Changing a minibinder against a CheY-like chemotaxis protein

The starting design was a helical minibinder of 72 residues, modelled with its first and third helices lying against a CheY-like chemotaxis protein from Methylobacterium. Nothing here was measured in an experiment: both the structures and the effects on binding are computed predictions.

Target sequence: MSEPLRVLLVEDEALILMQLEMLLEDAGHLIVGTAMRAEEGVALLLETRPDLVFVDLRLAGDSSGVAVVQSAREIGGITCVFITANSRQLTDELEGAAAVIAKPFSGSVLEDTLAFLEQALRRPPPELAVPHGMRVAPAARESWALMEG

Starting binder sequence: NSDEKEYFKEGLMAFLELMQQSDDPEALKKYFKILEKAMEDVADDPRLRKYYERIRELYEEKVAELEKEEEQ

The predicted pose of the binder on its target:
Amino acid sequence: MSEPLRVLLVEDEALILMQLEMLLEDAGHLIVGTAMRAEEGVALLLETRPDLVFVDLRLAGDSSGVAVVQSAREIGGITCVFITANSRQLTDELEGAAAVIAKPFSGSVLEDTLAFLEQALRRPPPELAVPHGMRVAPAARESWALMEG
Amino acid sequence: NSDEKEYFKEGLMAFLELMQQSDDPEALKKYFKILEKAMEDVADDPRLRKYYERIRELYEEKVAELEKEEEQ
Repeated sequence: MSEPLRVLLVEDEALILMQLEMLLEDAGHLIVGTAMRAEEGVALLLETRPDLVFVDLRLAGDSSGVAVVQSAREIGGITCVFITANSRQLTDELEGAAAVIAKPFSGSVLEDTLAFLEQALRRPPPELAVPHGMRVAPAARESWALMEG
Repeated sequence: NSDEKEYFKEGLMAFLELMQQSDDPEALKKYFKILEKAMEDVADDPRLRKYYERIRELYEEKVAELEKEEEQ
């Protein structure tokens, strides 16, 4: 039995936001805010203190999702996942994010991602395998007790 | 009716995927006509109506942009 995740979306592509909104609402999770720029994302992060943030690496106004991830790390207790076309720019440490999903992706990849993250955040270790297309940082693999390490 | 709503949601998601993967305005128009007709069967669901209307706006914007690129 798990509580709804409180999710912040930081993404400037309307199609991706729409996909995420549909899937999150269908899964019973709460969208606590959306932002298209990193500064807006940081402000919402501080205000809402979400469980999970989906954030693009590159955002509107030449802003960077790394700033959102760094702010979330300072607060603590917040999991960040990049969703980006620029995933190859990220080292294995993912700038402190737990995972990254490359664009483009299917709706089934997003569904699998949400199911996996719900287990990983609420009751680690997850029974589900890491979804195809998701790369997990070493620190998160350890925190989530993933067997394939 | 419940099965129809789930099928329509899957169609909306597939269309969002198609819009991300395709630069062919005729393929987008063909798929959208299918969604438009299917919306009649689920018209009583305000959440699905909201999603459909937002996706329609995104679709119209994308097709308009693709057709401008073809005019050069």

The site was mainly a helical stretch of the target, with exposed nonpolar side chains at Leu15, Met18, Met22 and Leu23. The binder covered these with Leu12, Met13, Leu16 and Met19 from its first helix and Tyr51, Ile55 and Leu58 from its third. Around this patch, binder Lys9 and Arg54 formed salt bridges with target Asp26 and Glu21, respectively. Hydrogen bonds joined binder Tyr51 to target Glu25, binder Gln20 to target Gln19, and binder Glu17 to the backbone of target Gly107.

All changes were made in the binder. Each mutant was built from and compared with the baseline, meaning the best design up to that point.

The first mutant changed Met13 to Ile and Met39 to Lys, and it came out behind in the prediction. In the first helix, Met13 had reached target Gln19, Met22 and Leu23, whereas the shorter, branched isoleucine touched only Leu23. Position 39, in the second helix, had no lasting contact with the target either way. Binder Glu17 gained a hydrogen bond to target Gln19, but binder Leu58 left target Ala14. Thinner packing may have contributed, though the two changes cannot be judged separately.

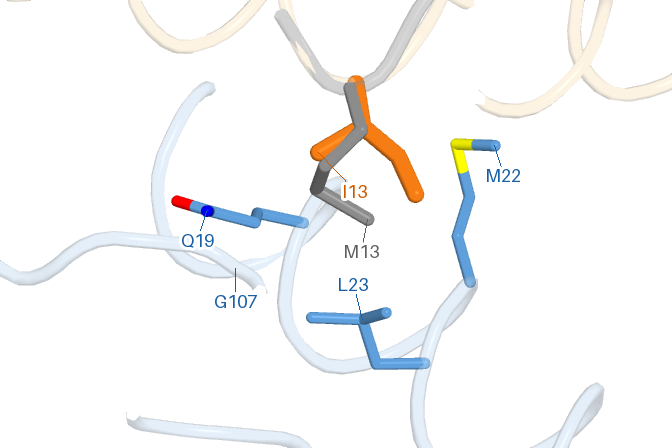
Met13 to Ile beside target Gln19, Met22, Leu23 and Gly107, with the old side chain in gray, the new one in orange and the target's residues in blue. Dashes in these pictures mark polar contacts in a single prediction; the text goes by what most predictions agree on, which may be fewer bonds.

Met13 to Ile together with Tyr51 to Arg was computed to be highly unfavorable. The binder could not be placed reliably, so no new contacts could be read. Tyr51 had laid its ring over target Met18 and Met22 while bonding to Glu25. Altering it along with Met13 may have disturbed both helices' hold on target Met22.

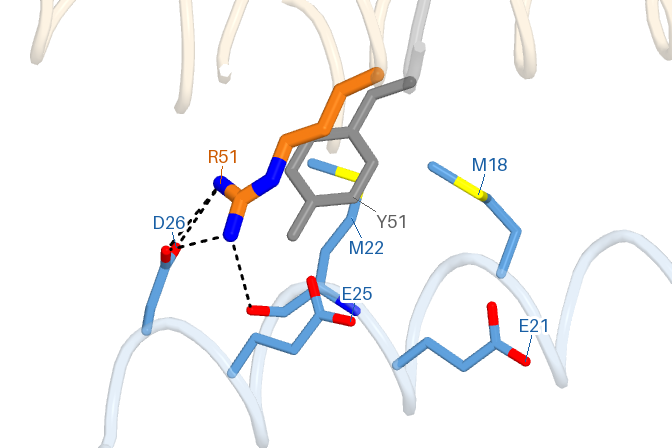
Tyr51 to Arg with target Met18, Glu21, Met22, Glu25 and Asp26.

A mutant with Glu17 to Asp and Tyr51 to Thr underperformed in silico. Asp17 kept the bond to the backbone of target Gly107 and added contacts with target Gln19 and Ser106. Thr51 still touched both target methionines, but this short side chain lost the hydrogen bond to Glu25, and binder Leu58 slipped off target Leu15. New contacts from binder Gln20 to target Pro104 and Phe105 evidently did not compensate.

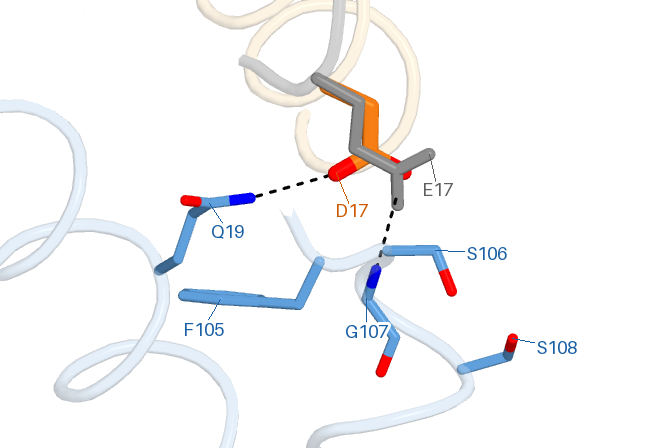
Glu17 to Asp with target Gln19, Phe105, Ser106, Gly107 and Ser108.

Changing Met13 to Ile and Arg49 to Tyr gave a design expected to be a weaker binder. This time Ile13 lay against target Met22 and Leu23, giving up only Gln19. Position 49, in the third helix, stayed clear of the target, while nearby binder Arg47 gained a salt bridge to target Glu25. These modest shifts do not clearly explain the decline.

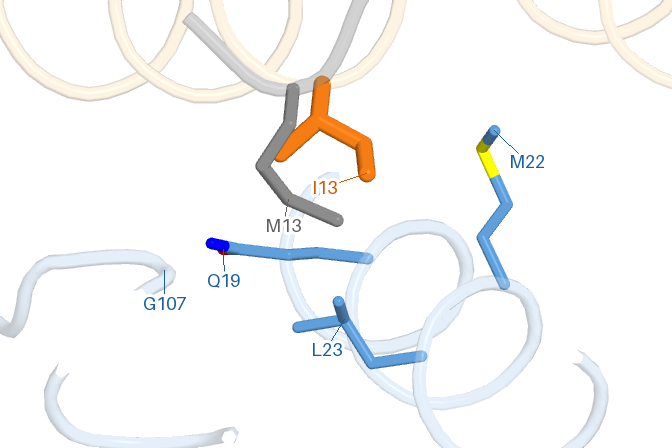
Met13 to Ile with target Gln19, Met22, Leu23 and Gly107.

Glu6 to Arg with Met19 to Leu was far inferior by the score. No dependable model of the complex emerged. Glu6 had made no stable contact with the target, while Met19 had rested on target Leu15. Leucine is also nonpolar, but it is branched and less adaptable than methionine, so a poorer fit is one possible cause.

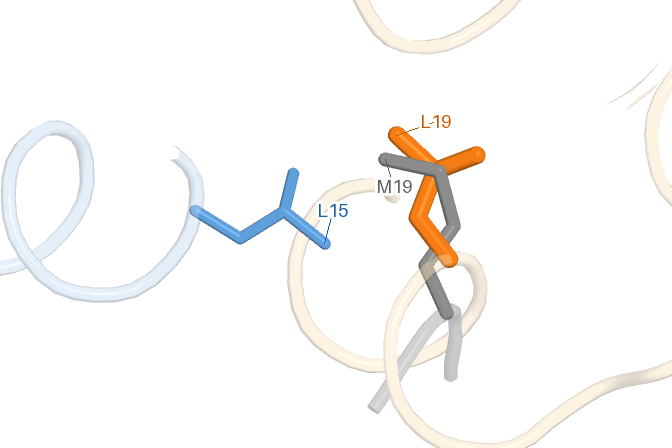
Met19 to Leu next to target Leu15.

The mutant carrying Arg54 to Leu and Ile55 to Trp came out far behind in the prediction. Its position on the target was uncertain. Both original residues had touched target Met18 from the third helix, and Arg54 had also paired with target Glu21. Leucine cannot form that salt bridge, and tryptophan may have been too bulky for the space isoleucine filled.

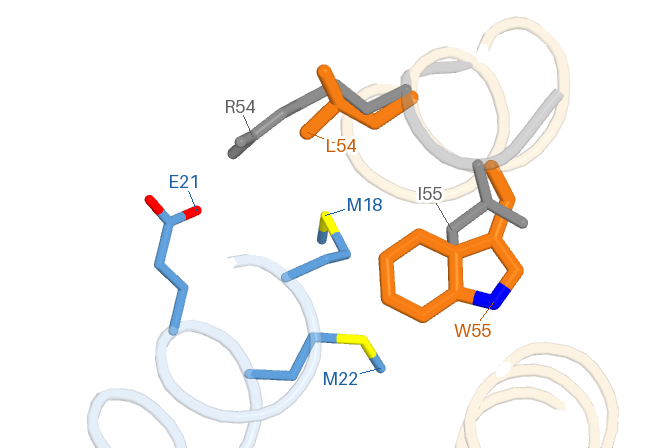
Ile55 to Trp and Arg54 to Leu, laid onto the baseline's pose, with target Met18, Glu21 and Met22.

Lys9 to Phe with Lys33 to Glu outperformed the starting design in silico and became the baseline. In the first helix, Lys9 had offered a salt bridge to target Asp26; Phe9 instead settled against target Met22, Leu23 and Asp26. Position 33, in the second helix, remained away from the interface, and binder Leu58 lost its touch on target Ala14. Covering nonpolar surface with a ring can be worth more than an exposed ion pair, which is a plausible explanation, although a contribution from Glu33 cannot be excluded. Both changes were carried forward.

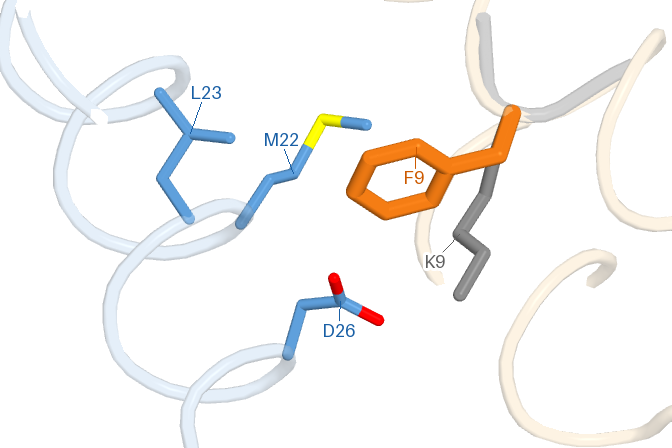
Lys9 to Phe with target Met22, Leu23 and Asp26.

On this baseline, Tyr51 to Arg with Tyr59 to Phe was computed to be strongly unfavorable. Arg51 still touched target Met18 and Met22 and replaced the hydrogen bond to Glu25 with a salt bridge. Binder Lys50, however, lost the bridge it made to that same glutamate in the baseline. Position 59 engaged the target in neither form. A flexible, charged side chain may cover the methionines less well than a flat ring.

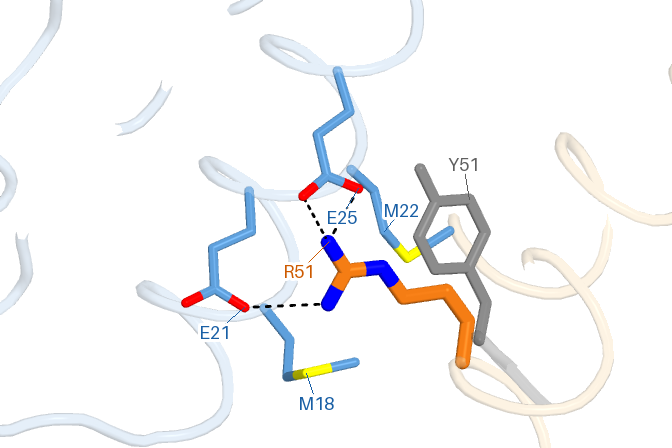
Tyr51 to Arg with target Met18, Glu21, Met22 and Glu25.

Glu36 to Lys with Tyr51 to Arg also underperformed by a wide margin in silico. Arg51 made the same contacts, the bridge from binder Lys50 again disappeared, and binder Leu58 came off target Met18. Position 36, in the second helix, was outside the interface. A similar result with a different companion change cast suspicion on the loss of the tyrosine.

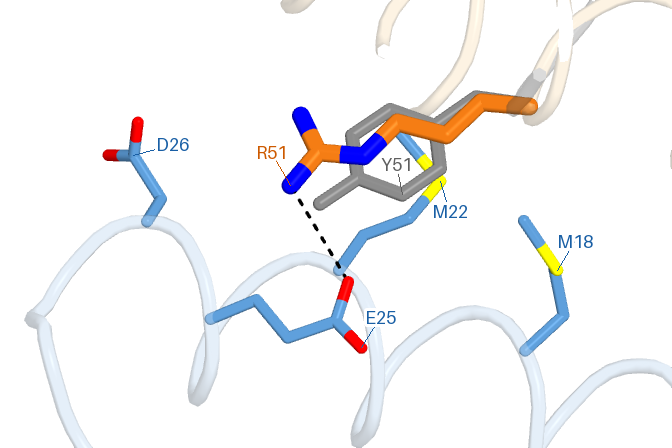
Tyr51 to Arg with target Met18, Met22, Glu25 and Asp26.

Glu6 to Arg combined with Met13 to Ile came out ahead in the prediction, and both changes entered the baseline. Where Glu6 had made no lasting contact, Arg6 formed a salt bridge with target Asp26, which had lost its charged partner when Lys9 was replaced. Ile13 kept target Met22 and Leu23 but not Gln19, and binder Lys50 let go of target Glu25. Each change had appeared earlier in mutants that fell behind, all lacking Phe9. Perhaps the ring complemented the shorter isoleucine while arginine restored the charge pairing, but no mutant separated these effects.

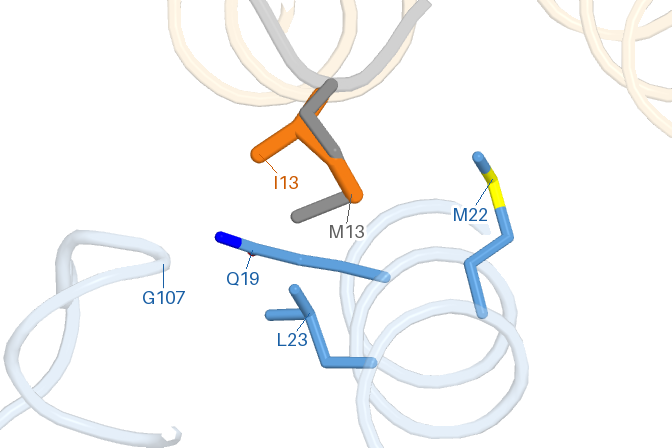
Met13 to Ile with target Gln19, Met22, Leu23 and Gly107.

With Tyr51 to Arg and Val63 to Ile, the design was expected to be a much weaker binder. Position 63 stayed off the target. Arg51 again touched target Met18 and Met22, and both it and binder Arg47 bridged to target Glu25. Extra charge pairing there apparently could not substitute for the tyrosine.

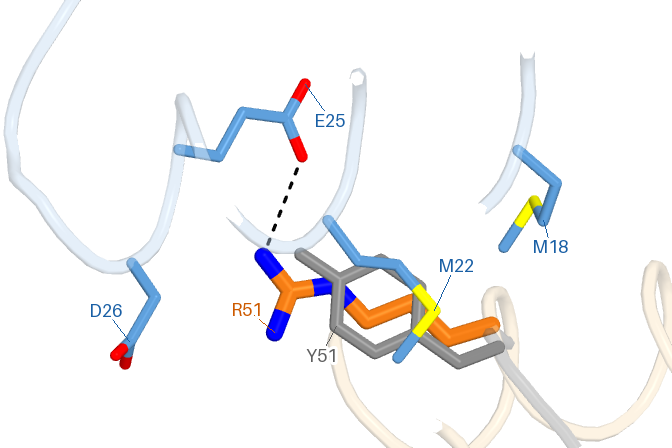
Tyr51 to Arg with target Met18, Met22, Glu25 and Asp26.

Glu17 to Asp with Asp44 to Gly proved far inferior by the score. The prediction gave no convincing binding arrangement. In this baseline, Glu17 bonded to both target Gln19 and the Gly107 backbone. Aspartate had managed those bonds earlier, so its shorter reach is not a sufficient explanation. Asp44 sat in a loop away from the target, where glycine might have loosened the fold.

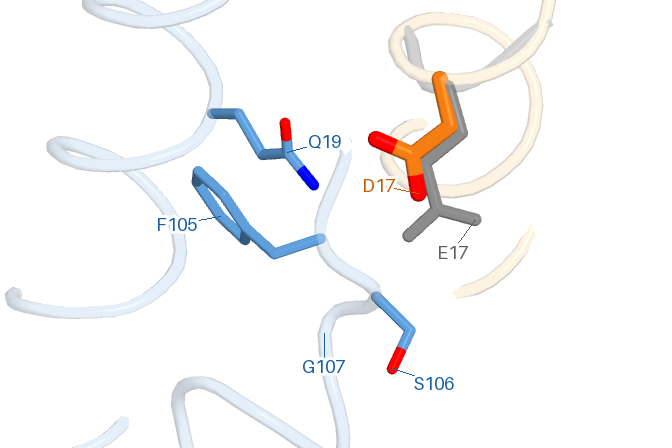
Glu17 to Asp, laid onto the baseline's pose, with target Gln19, Phe105, Ser106 and Gly107.

Pairing Glu17 to Asp with Leu28 to Ala left the mutant far behind in the prediction. Again its placement was unreliable. Leu28, in the second helix, had not engaged the target, but shrinking it could have weakened the binder's internal packing. Aspartate also favors helices less than glutamate does.

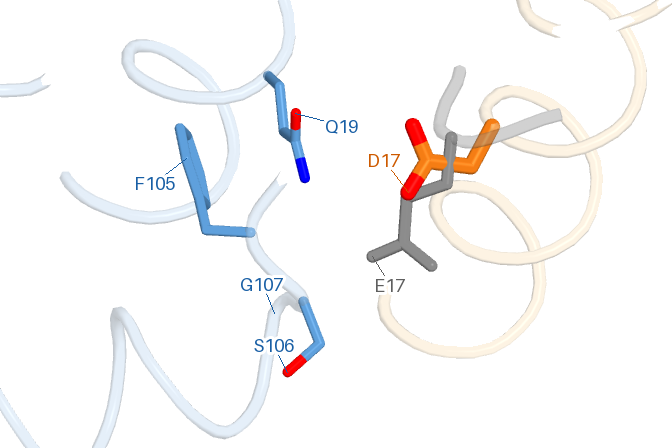
Glu17 to Asp, superimposed on the baseline's pose, with target Gln19, Phe105, Ser106 and Gly107.

Ile13 to Val with Glu17 to Lys was computed to be very unfavorable. No trustworthy complex was obtained. Valine offers less surface to target Met22 and Leu23, and lysine's side chain cannot accept hydrogen bonds as glutamate's does. Either loss could have unsettled the first helix.

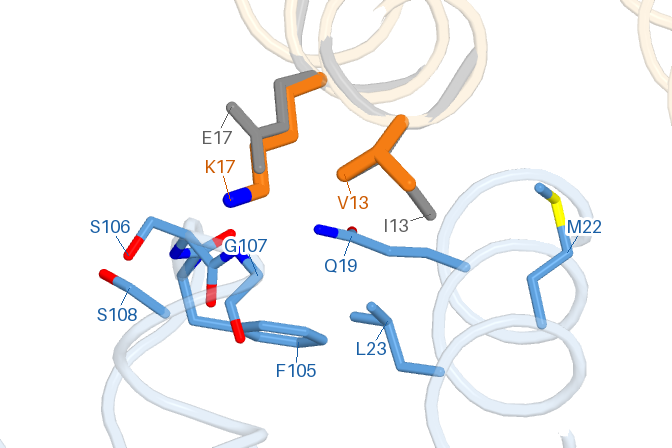
Ile13 to Val and Glu17 to Lys, laid onto the baseline's pose, with target Gln19, Met22, Leu23 and Phe105 through Ser108.

The mutant with Glu17 to Asp and Tyr51 to Arg greatly underperformed in silico. Asp17 retained the bonds to target Gln19 and Gly107 and also touched Ser106. Arg51 bridged to target Glu25 and kept Met22 but lost Met18. Binder Gln20 left target Leu15, while binder Leu58 regained target Ala14. With the polar links intact, poorer coverage of the nonpolar patch was a plausible cause.

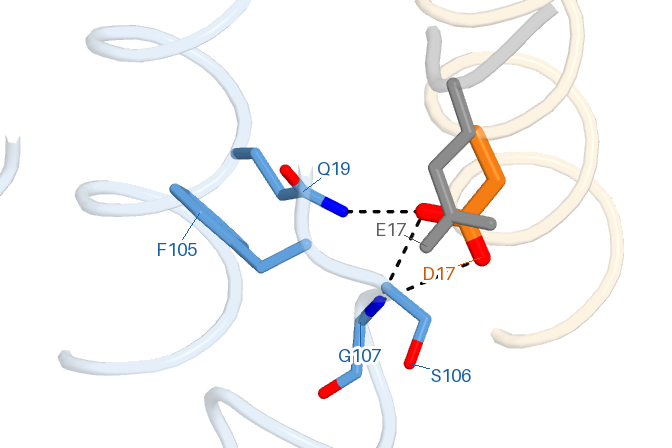
Glu17 to Asp with target Gln19, Phe105, Ser106 and Gly107.

Arg47 to Leu with Tyr51 to Arg was inferior by the score. Arg47 had only grazed target Glu25, and leucine made no lasting contact. Arg51 touched both target methionines and paired with Glu25. The drop was smaller than in the other Arg51 mutants, perhaps because less positive charge crowded this end of the third helix.

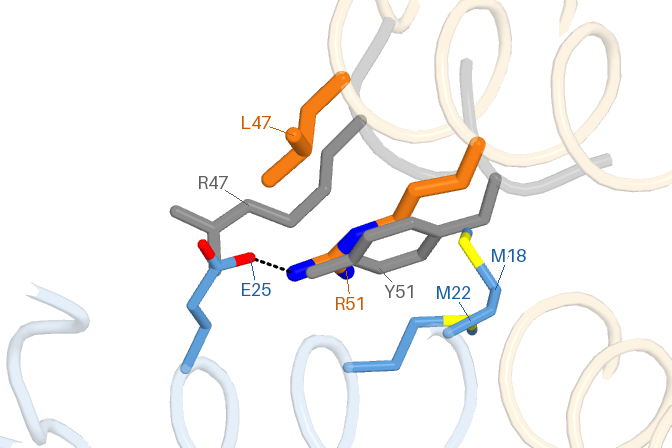
Tyr51 to Arg and Arg47 to Leu with target Met18, Met22 and Glu25.

Changing Phe9 to Met and Ile13 to Val produced a design expected to be a far weaker binder. The model could not settle on how it docked. Both original residues had covered target Met22 and Leu23, so giving up the ring while shortening its neighbor may have left that surface poorly filled.

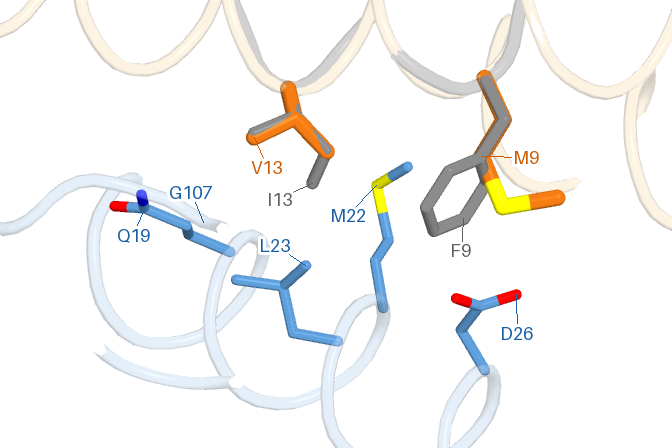
Phe9 to Met and Ile13 to Val, laid onto the baseline's pose, with target Gln19, Met22, Leu23, Asp26 and Gly107.

Arg54 to Met with Leu58 to Ile came out a long way behind in the prediction. Its binding geometry was unresolved. Methionine could not preserve the salt bridge to target Glu21, and isoleucine branches closer to the backbone than leucine, which may have spoiled the fit against target Leu15 and Met18.

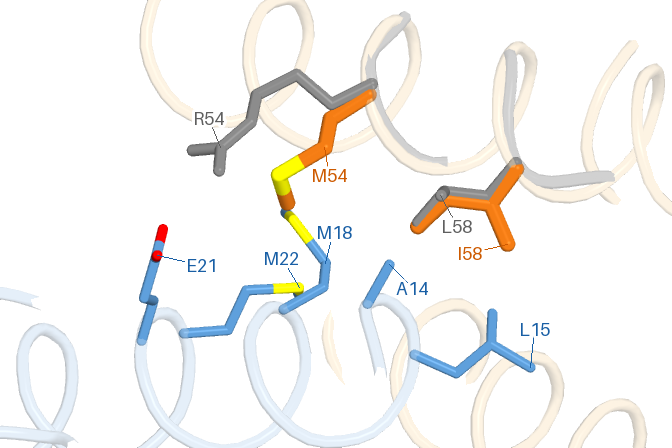
Arg54 to Met and Leu58 to Ile, laid onto the baseline's pose, with target Ala14, Leu15, Met18, Glu21 and Met22.

The best design overall carried Glu6 to Arg, Lys9 to Phe, Met13 to Ile and Lys33 to Glu. It came out far ahead of the starting design in the prediction, and its interface was modelled with confidence.

Final binder sequence: NSDEKRYFFEGLIAFLELMQQSDDPEALKKYFEILEKAMEDVADDPRLRKYYERIRELYEEKVAELEKEEEQ

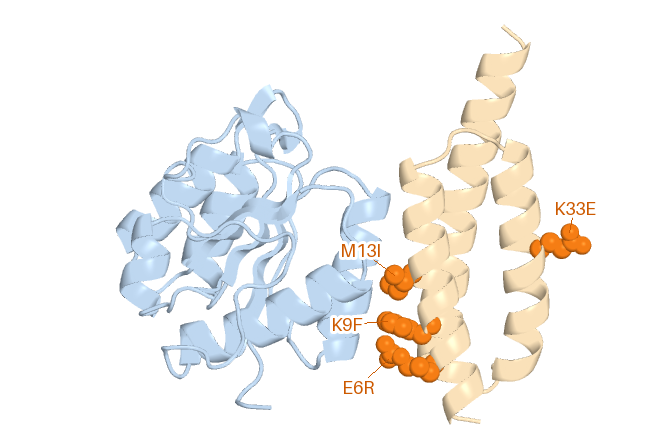
The whole final complex, with the target in pale blue, the binder in pale orange and the side chains that differ from the start as orange spheres.

For this target, the predictions favored close nonpolar coverage of the exposed helix. Binder Phe9 and Ile13 covered target Met22 and Leu23, supported by Leu12 on Met22. Binder Leu16, Met19, Ile55 and Leu58 covered the stretch around target Leu15 and Met18. Position 51 was best served by tyrosine, whose ring spanned both target methionines while its hydroxyl reached Glu25. Around the patch, the favored design had arginines at 6 and 54 facing target Asp26 and Glu21, glutamate at 17 bonding to target Gln19 and the Gly107 backbone, and glutamine at 20 also bonding to Gln19.

The predictions disfavored mutants that replaced Tyr51 with arginine or threonine, swapped Glu17 for aspartate or lysine, made position 54 nonpolar or shrank position 13 to valine. The same went for those with leucine at 19, tryptophan at 55, isoleucine at 58 or methionine in place of Phe9. Because changes always came in pairs, these preferences are inferences, best supported where the same pattern recurred with different partners, as it did at position 51.